# Designing a minibinder against a bacterial hemagglutinin

The target is a bacterial hemagglutinin, possibly a single domain of it: MYQFFELEFGKSLKKKSAKTKIQYDGQSIYKVANKTDNPHLKKGDGYYLDALHGDHIEVINKRGNVKAVLNLDGTLNEKKTEEALKQGRKVKGWK

The starting binder is: NNPATAGLSPDEAEDLEDLVEDAVDAIDEGVKDEVESFVQVGLENFSPDNFFGLLDRRVAERRAARQ

Co-folded model of the target and the binder:
């Protein structure tokens, strides 16, 4: 997570994010606590870095369902997003 | 009229209200690390006068409601 926050997109997103006590696969989930310029990241959404390769972030809605997967530059990863939606990937305890 | 949101657009005032609600919720739950995180967001995105002005009011309101 530290290296992501040093990238241009990560720096901007970090300013809008609060670290929460909740984790998924050992990755801290951050809450989008203020308005962002990214259409996939709304106030109340959560996100975390992929635990395996750290090469994308997964965005969860207020109910904990993954709604989008973003590349580290903030662009939508369409393939991984489609896979997450088909799997119905959900983070328990986010609500 | 809310003095804590002076100089903010309606959209900015709404953003500040939402953020302060999150911070007050964290305070009420006693989760210090989350309180620090929300305060950091507040100071990154709003003036201290706006953020702490509203935060102090909402904390006071919640204490009054519990009495």
């Amino acid at each position: 997570m530290y290296q992501f926050f040093e990238l241009e997109f990560g720096k901007s997103l970090k300013k809008k994010s609060a670290k929460t006590k909740i984790q998924y696969d050992g990755q801290s989930i951050y809450k989008v606590a203020n308005k962002t310029d990214n259409p996939h990241l709304k106030k109340g959404d959560g996100y975390y870095l992929d635990a395996l390769h750290g090469d994308h972030i997964e965005v969860i809605n207020k109910r904990g369902n993954v709604k989008a997967v973003l590349n580290l530059d903030g662009t939508l990863n369409e393939k991984k997003t489609e896979e997450a939606l088909k799997q119905g990937r959900k983070v328990k305890g986010w609500k | 009229n809310n003095p804590a949101t002076a100089g903010l657009s309606p959209d900015e005032a709404e953003d500040l209200e939402d953020l302060v609600e999150d911070a007050v919720d964290a305070i009420d739950e006693g989760v210090k690390d989350e309180v620090e995180s929300f305060v950091q967001v507040g100071l990154e995105n709003f003036s201290p006068d706006n953020f702490f002005g509203l935060l102090d009011r909402r904390v006071a309101e919640r204490r009054a409601a519990r009495q």

All structures and binding outcomes here are computed predictions, not experimental measurements.

## 1. Position 18

Q: How would glutamine in place of the binder's Asp18 change the interaction with the target?

A: It is predicted to weaken it, so the starting design remains the reference. Asp18, on the first helix, forms a salt bridge with the target's Lys43, while the variant has no reliable pose. Glutamine is polar but neutral, which suggests that the charge matters.

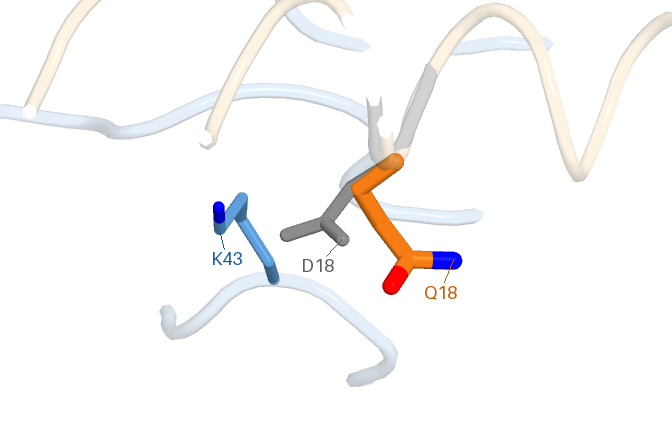
Glutamine (orange) in place of Asp18 (gray), overlaid on the reference pose beside the target's Lys43 (blue). Each close-up shows one of several predicted models, with close polar atoms joined by dashes; the discussion ignores those that don't recur across predictions.

## 2. Position 37

Q: Is there any binding benefit from leucine in place of the binder's Ser37?

A: None; it is a predicted liability. Ser37, on the second helix, rests against Ala18 in a target strand. With leucine, the binder cannot be placed with confidence, perhaps because the spot is too tight for a larger side chain.

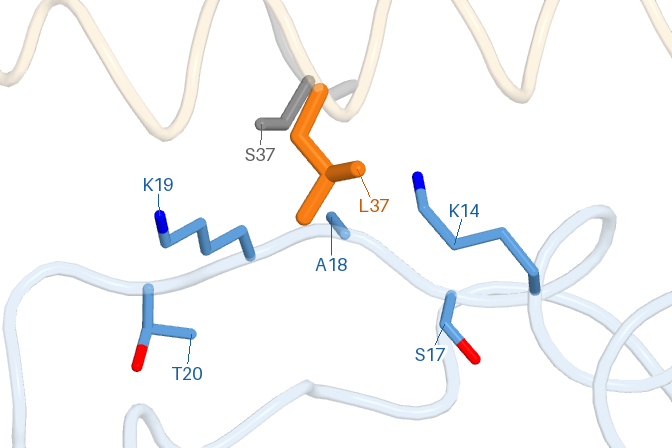
Leucine in place of Ser37, overlaid on the reference pose near the target's Ser17, Ala18 and Lys19.

## 3. Position 22

Q: Would asparagine in place of the binder's Asp22 compromise its hold on the target?

A: Yes, the predicted hold is weaker. Asp22, on the first helix, pairs with the target's Lys31, and the variant's pose is uncertain. Asparagine keeps the shape but drops the charge, apparently offering nothing in exchange.

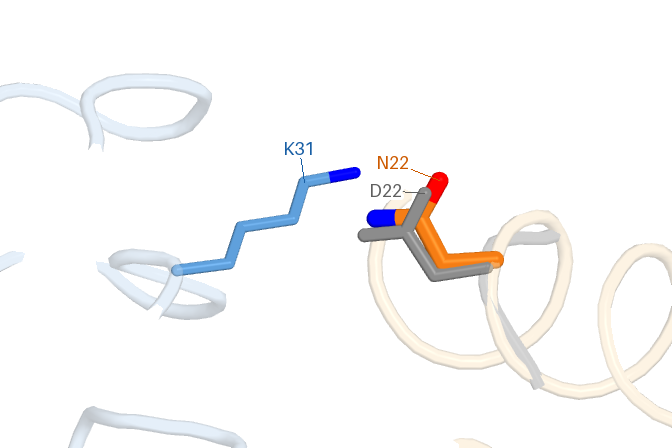
Asparagine in place of Asp22, overlaid on the reference pose beside the target's Lys31.

## 4. Positions 34, 41 and 44

Q: Would leucine in place of Glu34, phenylalanine in place of Val41 and tryptophan in place of Glu44 hurt the binder's grip?

A: Yes, binding is expected to weaken. In the reference, these second-helix residues all face the target: Glu34 touches its Thr20 and hydrogen-bonds to its Lys21 backbone, Val41 lies on its Lys16, Ser17 and Ala18, and Glu44 grazes its Lys15. The variant finds no dependable pose. Added bulk or lost charge could be responsible, but no single mutation can be blamed.

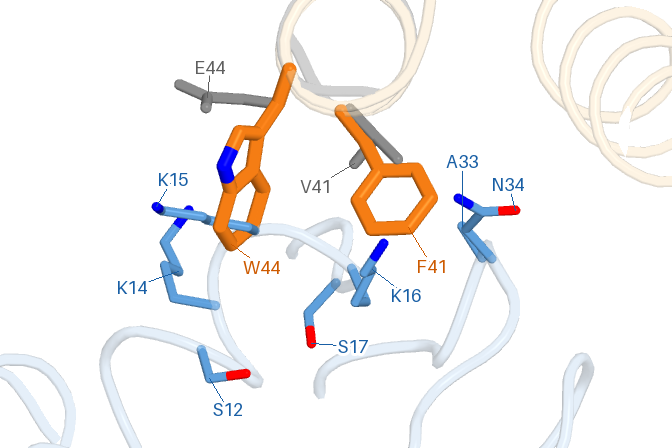
Phenylalanine in place of Val41 and tryptophan in place of Glu44, overlaid on the reference pose near the target's Lys15, Lys16 and Ser17.

## 5. Position 31

Q: Does the binder hold more tightly than the reference with asparagine in place of its Val31?

A: Yes, far more tightly in the prediction, and this variant becomes the reference. Valine, in the loop between the first two helices, only brushes the target's Lys21, whereas asparagine hydrogen-bonds to it. The binder's Leu19 also gains contact with the target's Ala33, and its Asn45 with the target's Asn34, so the benefit may reflect better seating overall.

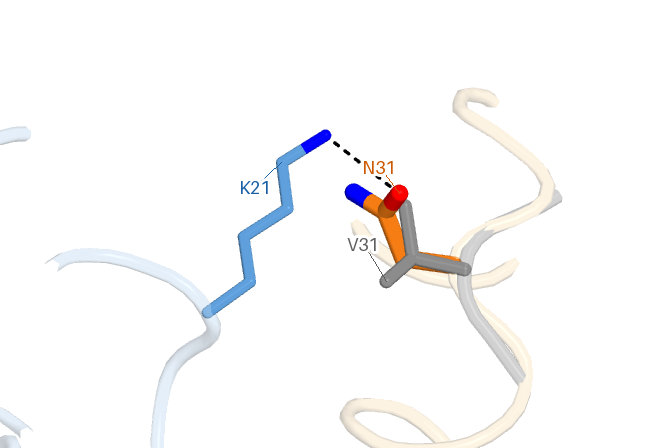
Asparagine in place of Val31, beside the target's Lys21.

## 6. Position 22

Q: How would phenylalanine in place of the binder's Asp22 change the interaction?

A: Predicted binding stays about the same, and the mutation is not kept. The salt bridge to the target's Lys31 goes, but the ring lies across that lysine, Ala33 and Gly44, while the binder's Asp18 settles against the target's Lys43. Unlike asparagine, phenylalanine seems to repay the lost charge with packing.

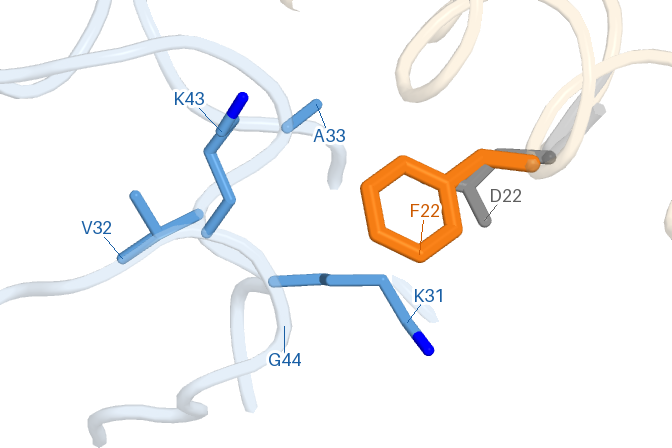
Phenylalanine in place of Asp22, with the target's Lys31, Ala33 and Gly44.

## 7. Position 46

Q: Is there any benefit from tyrosine in place of the binder's Phe46?

A: Neither benefit nor harm is predicted, so the reference stands. Both rings at this loop position touch the target's Asn34, and tyrosine adds a hydrogen bond to it. However, the binder's Asn45 loses its own bond to that residue, so the changes may cancel.

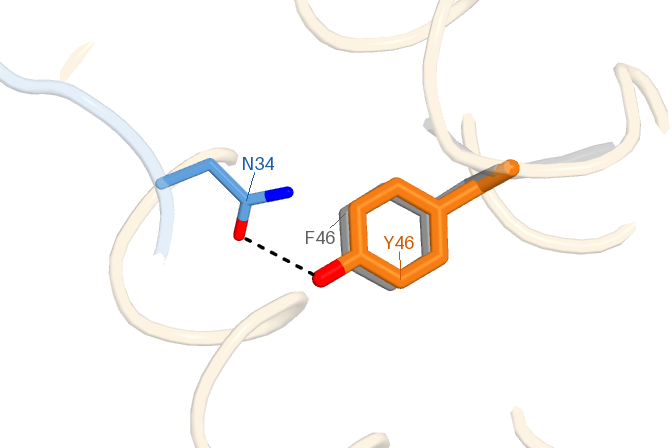
Tyrosine in place of Phe46, beside the target's Asn34.

## 8. Position 11

Q: Would glutamate in place of the binder's Asp11 compromise the hold?

A: Unlikely; the computed hold is about the same, and the reference is unchanged. Neither acid makes lasting contact with the target from this spot on the first helix.

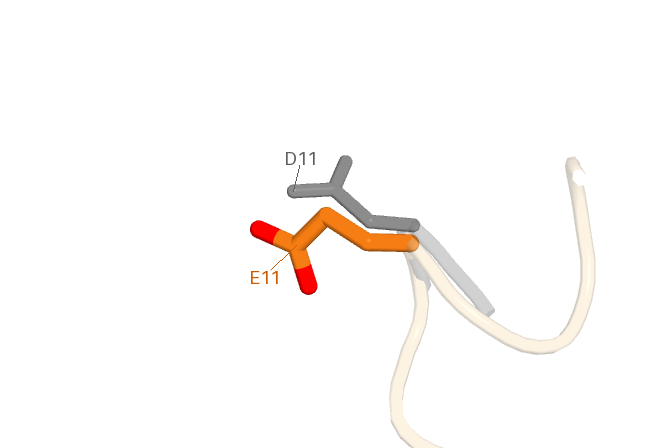
Glutamate in place of Asp11, with no target residue close enough to draw.

## 9. Positions 11, 22 and 38

Q: Would glutamate in place of Asp11, phenylalanine in place of Asp22 and leucine in place of Phe38 hurt the binder's grip?

A: No, they are predicted to improve it, and all three enter the reference. Glu11 now forms a salt bridge with the target's Lys35, and Phe22 covers the target's Lys31, Ala33 and Gly44. On the second helix, Phe38 touches the target's Ala18, Lys31 and Ala33, but leucine reaches only Ala18. The binder's Glu34 leaves the target's Thr20 and Lys21 to pair with its Lys31, and the binder's Val41 loses touch with the target's Ala33.

The first two mutations are each neutral alone. The smaller leucine may make room for Phe22, but it is never tested alone, so the credit belongs to the combination.

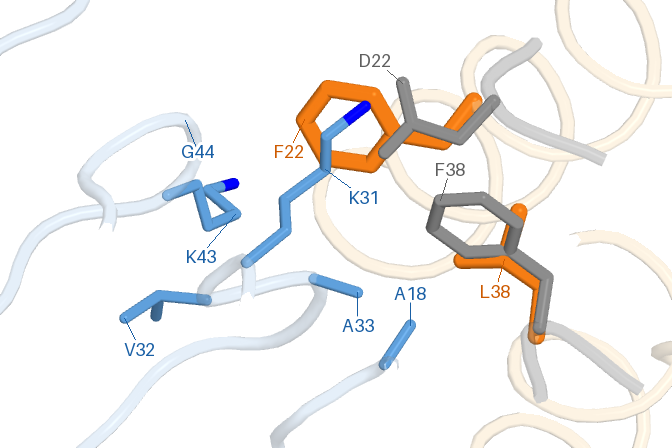
Phenylalanine in place of Asp22 and leucine in place of Phe38, with the target's Ala18, Lys31, Ala33 and Gly44.

## 10. Position 15

Q: Does the binder hold more tightly than the reference with serine in place of its Asp15?

A: No, it is predicted to hold far less tightly. Asp15, a helical turn from Asp18, also pairs with the target's Lys43. Short, neutral serine cannot form a salt bridge, and the pose becomes unreliable. This lysine appears to need both acids.

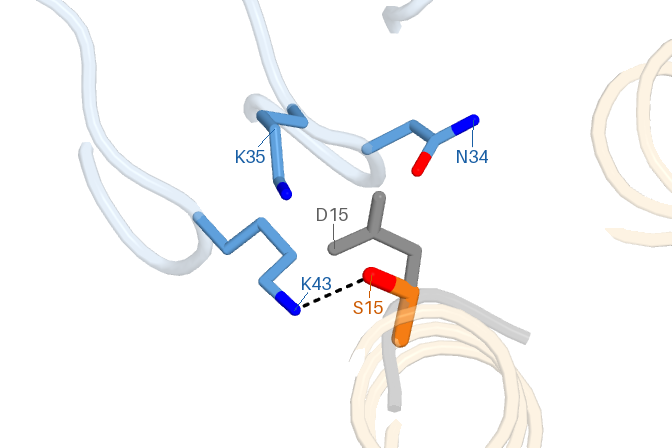
Serine in place of Asp15, near the target's Asn34, Lys35 and Lys43.

## 11. Position 34

Q: How would methionine in place of the binder's Glu34 change the interaction?

A: It is expected to weaken it. Methionine trades the salt bridge with the target's Lys31 for contact with its Thr20. With phenylalanine at binder position 22, Glu34 supplies that lysine's opposite charge, and nonpolar contact seems a poor substitute.

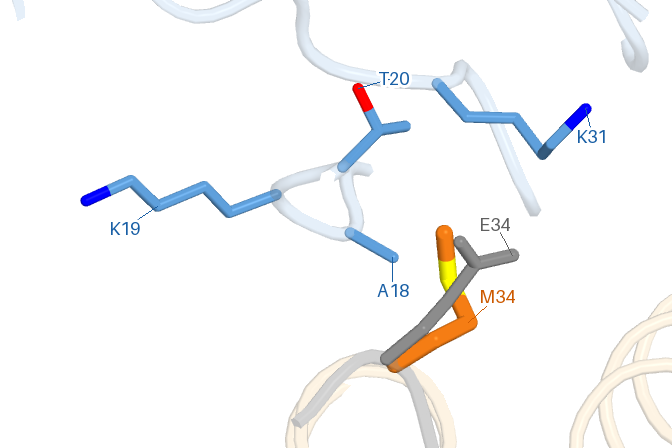
Methionine in place of Glu34, near the target's Thr20 and Lys31.

## 12. Positions 11, 22 and 37

Q: Is there any benefit from leucine in place of Glu11, tryptophan in place of Phe22 and tyrosine in place of Ser37 on the binder?

A: None; together they are a large predicted liability, with no trustworthy pose. Leucine cannot keep the salt bridge to the target's Lys35, and tryptophan may overfill the patch by its Ala33. Tyrosine replaces a serine that touches the target's Ala18 and hydrogen-bonds to its Lys19 backbone. Crowding there would fit the earlier result with leucine at 37, though these effects cannot be separated.

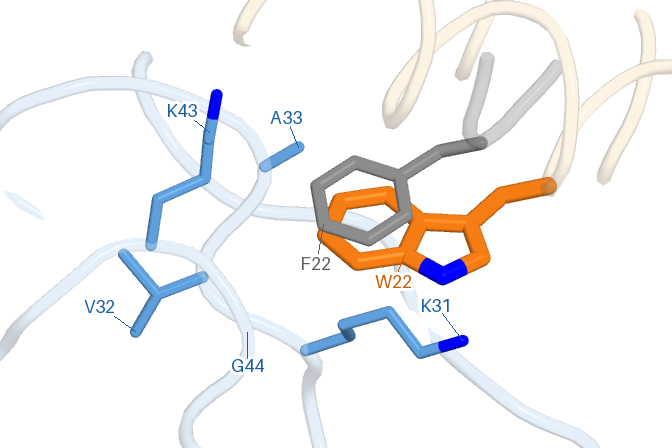
Tryptophan in place of Phe22, near the target's Lys31, Ala33 and Gly44.

## 13. Position 46

Q: Would tyrosine in place of the binder's Phe46 compromise the hold of the current reference?

A: Unlikely; the modelled hold tightens, and this variant becomes the reference. Phe46 now scarcely reaches the target's Asn34, while tyrosine both presses against it and hydrogen-bonds to it, taking over from the binder's Asn45. The same mutation is neutral in variant 7, where phenylalanine already makes good contact, so its value seems to depend on the surrounding design.

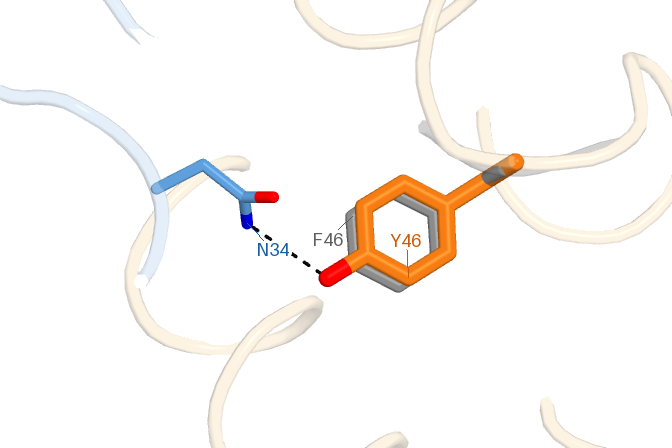
Tyrosine in place of Phe46, next to the target's Asn34.

## 14. Positions 14, 34 and 41

Q: Would aspartate in place of Glu14, methionine in place of Glu34 and glutamate in place of Val41 hurt the binder's grip?

A: Yes, predicted binding weakens greatly, and no clear pose emerges. Glu14, on the first helix, only skims the target's Lys43. Methionine removes the charge facing the target's Lys31 and is already unfavorable alone. Glutamate puts a charge where valine nestles against the target's Lys16 and Ser17, which may add to the damage.

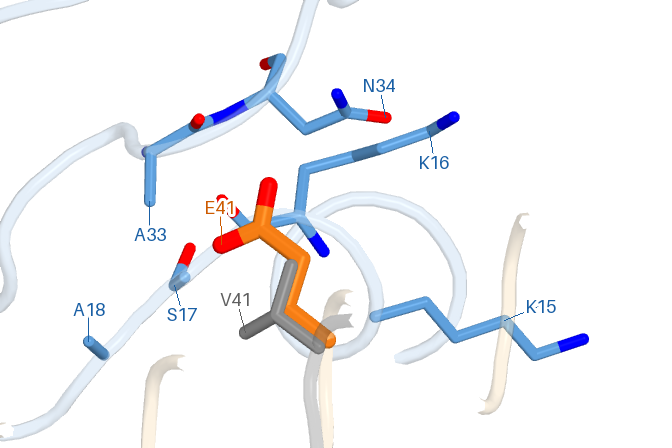
Glutamate in place of Val41, overlaid on the reference pose near the target's Lys16, Ser17 and Ala18.

## 15. Position 44

Q: Does the binder hold more tightly than the reference with valine in place of its Glu44?

A: No, about as tightly in the prediction, so Glu44 stays. Glutamate hardly touches the target's Lys15, and valine rests against it, but this extra contact seems to count for little.

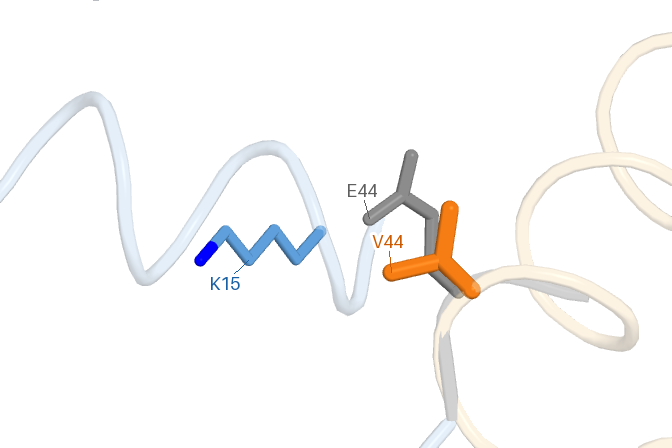
Valine in place of Glu44, beside the target's Lys15.

## 16. Positions 22, 31 and 46

Q: How would leucine in place of Phe22, threonine in place of Asn31 and histidine in place of Tyr46 change the binder's interaction with the target?

A: They are predicted to weaken it greatly. Leucine keeps contact with the target's Lys31 and Ala33 but misses Gly44. Threonine only grazes the target's Lys21, as Asn31 does by now. Histidine keeps the hydrogen bond to the target's Asn34 but loses the packing.

Elsewhere, the binder's Leu19 leaves the target's Ala33 and its Glu34 loses the salt bridge to the target's Lys31. New hydrogen bonds from the binder's Asp15 to the target's Asn34 and Lys35 apparently do not compensate. No one mutation can be singled out.

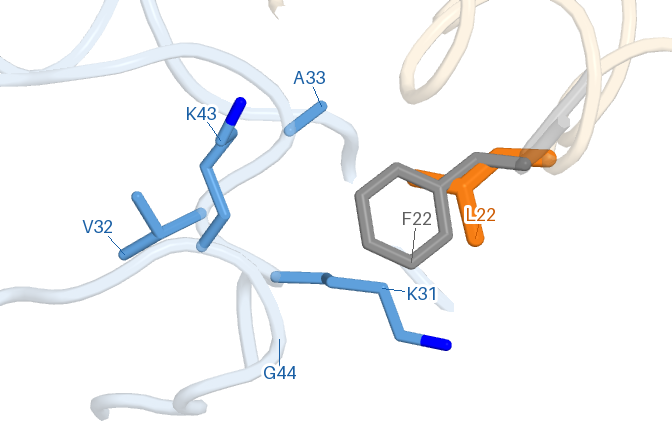
Leucine in place of Phe22, with the target's Lys31, Ala33 and Gly44.

## What the predictions favor

The best design is variant 13: NNPATAGLSPEEAEDLEDLVEFAVDAIDEGNKDEVESLVQVGLENYSPDNFFGLLDRRVAERRAARQ

It carries Glu11, Phe22, Asn31, Leu38 and Tyr46, and is predicted to bind far better than the starting design.

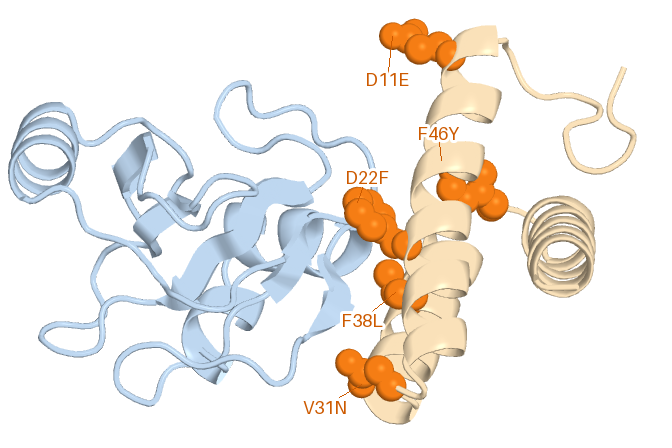
The final complex, with the target pale blue, the binder pale orange and the mutated side chains as orange spheres.

The predictions favor acids facing this target's lysines: the binder's Asp15 and Asp18 at Lys43, Glu34 at Lys31 and Glu11 at Lys35. The binder's Glu29 also pairs with the target's Lys95, though it is untested.

Among these charges, they favor fitted nonpolar contacts: the binder's Phe22 and Leu19 over the target's Ala33, Leu38 on its Ala18, and Val41 along its Lys16 and Ser17. Small, polar Ser37 suits the target's Lys19 backbone, Asn45 bonds to its Lys15 and Lys16, and Tyr46 offers its Asn34 both a ring and a hydrogen bond. Asparagine at binder position 31 brings the largest single-mutation gain, although its bond to the target's Lys21 does not persist.

The changes to avoid are neutralizing binder positions 15, 18 or 34, enlarging Ser37, and removing the acid at 22 without adding packing. Bulk or charge at 41 is also suspect, though tested only alongside other mutations.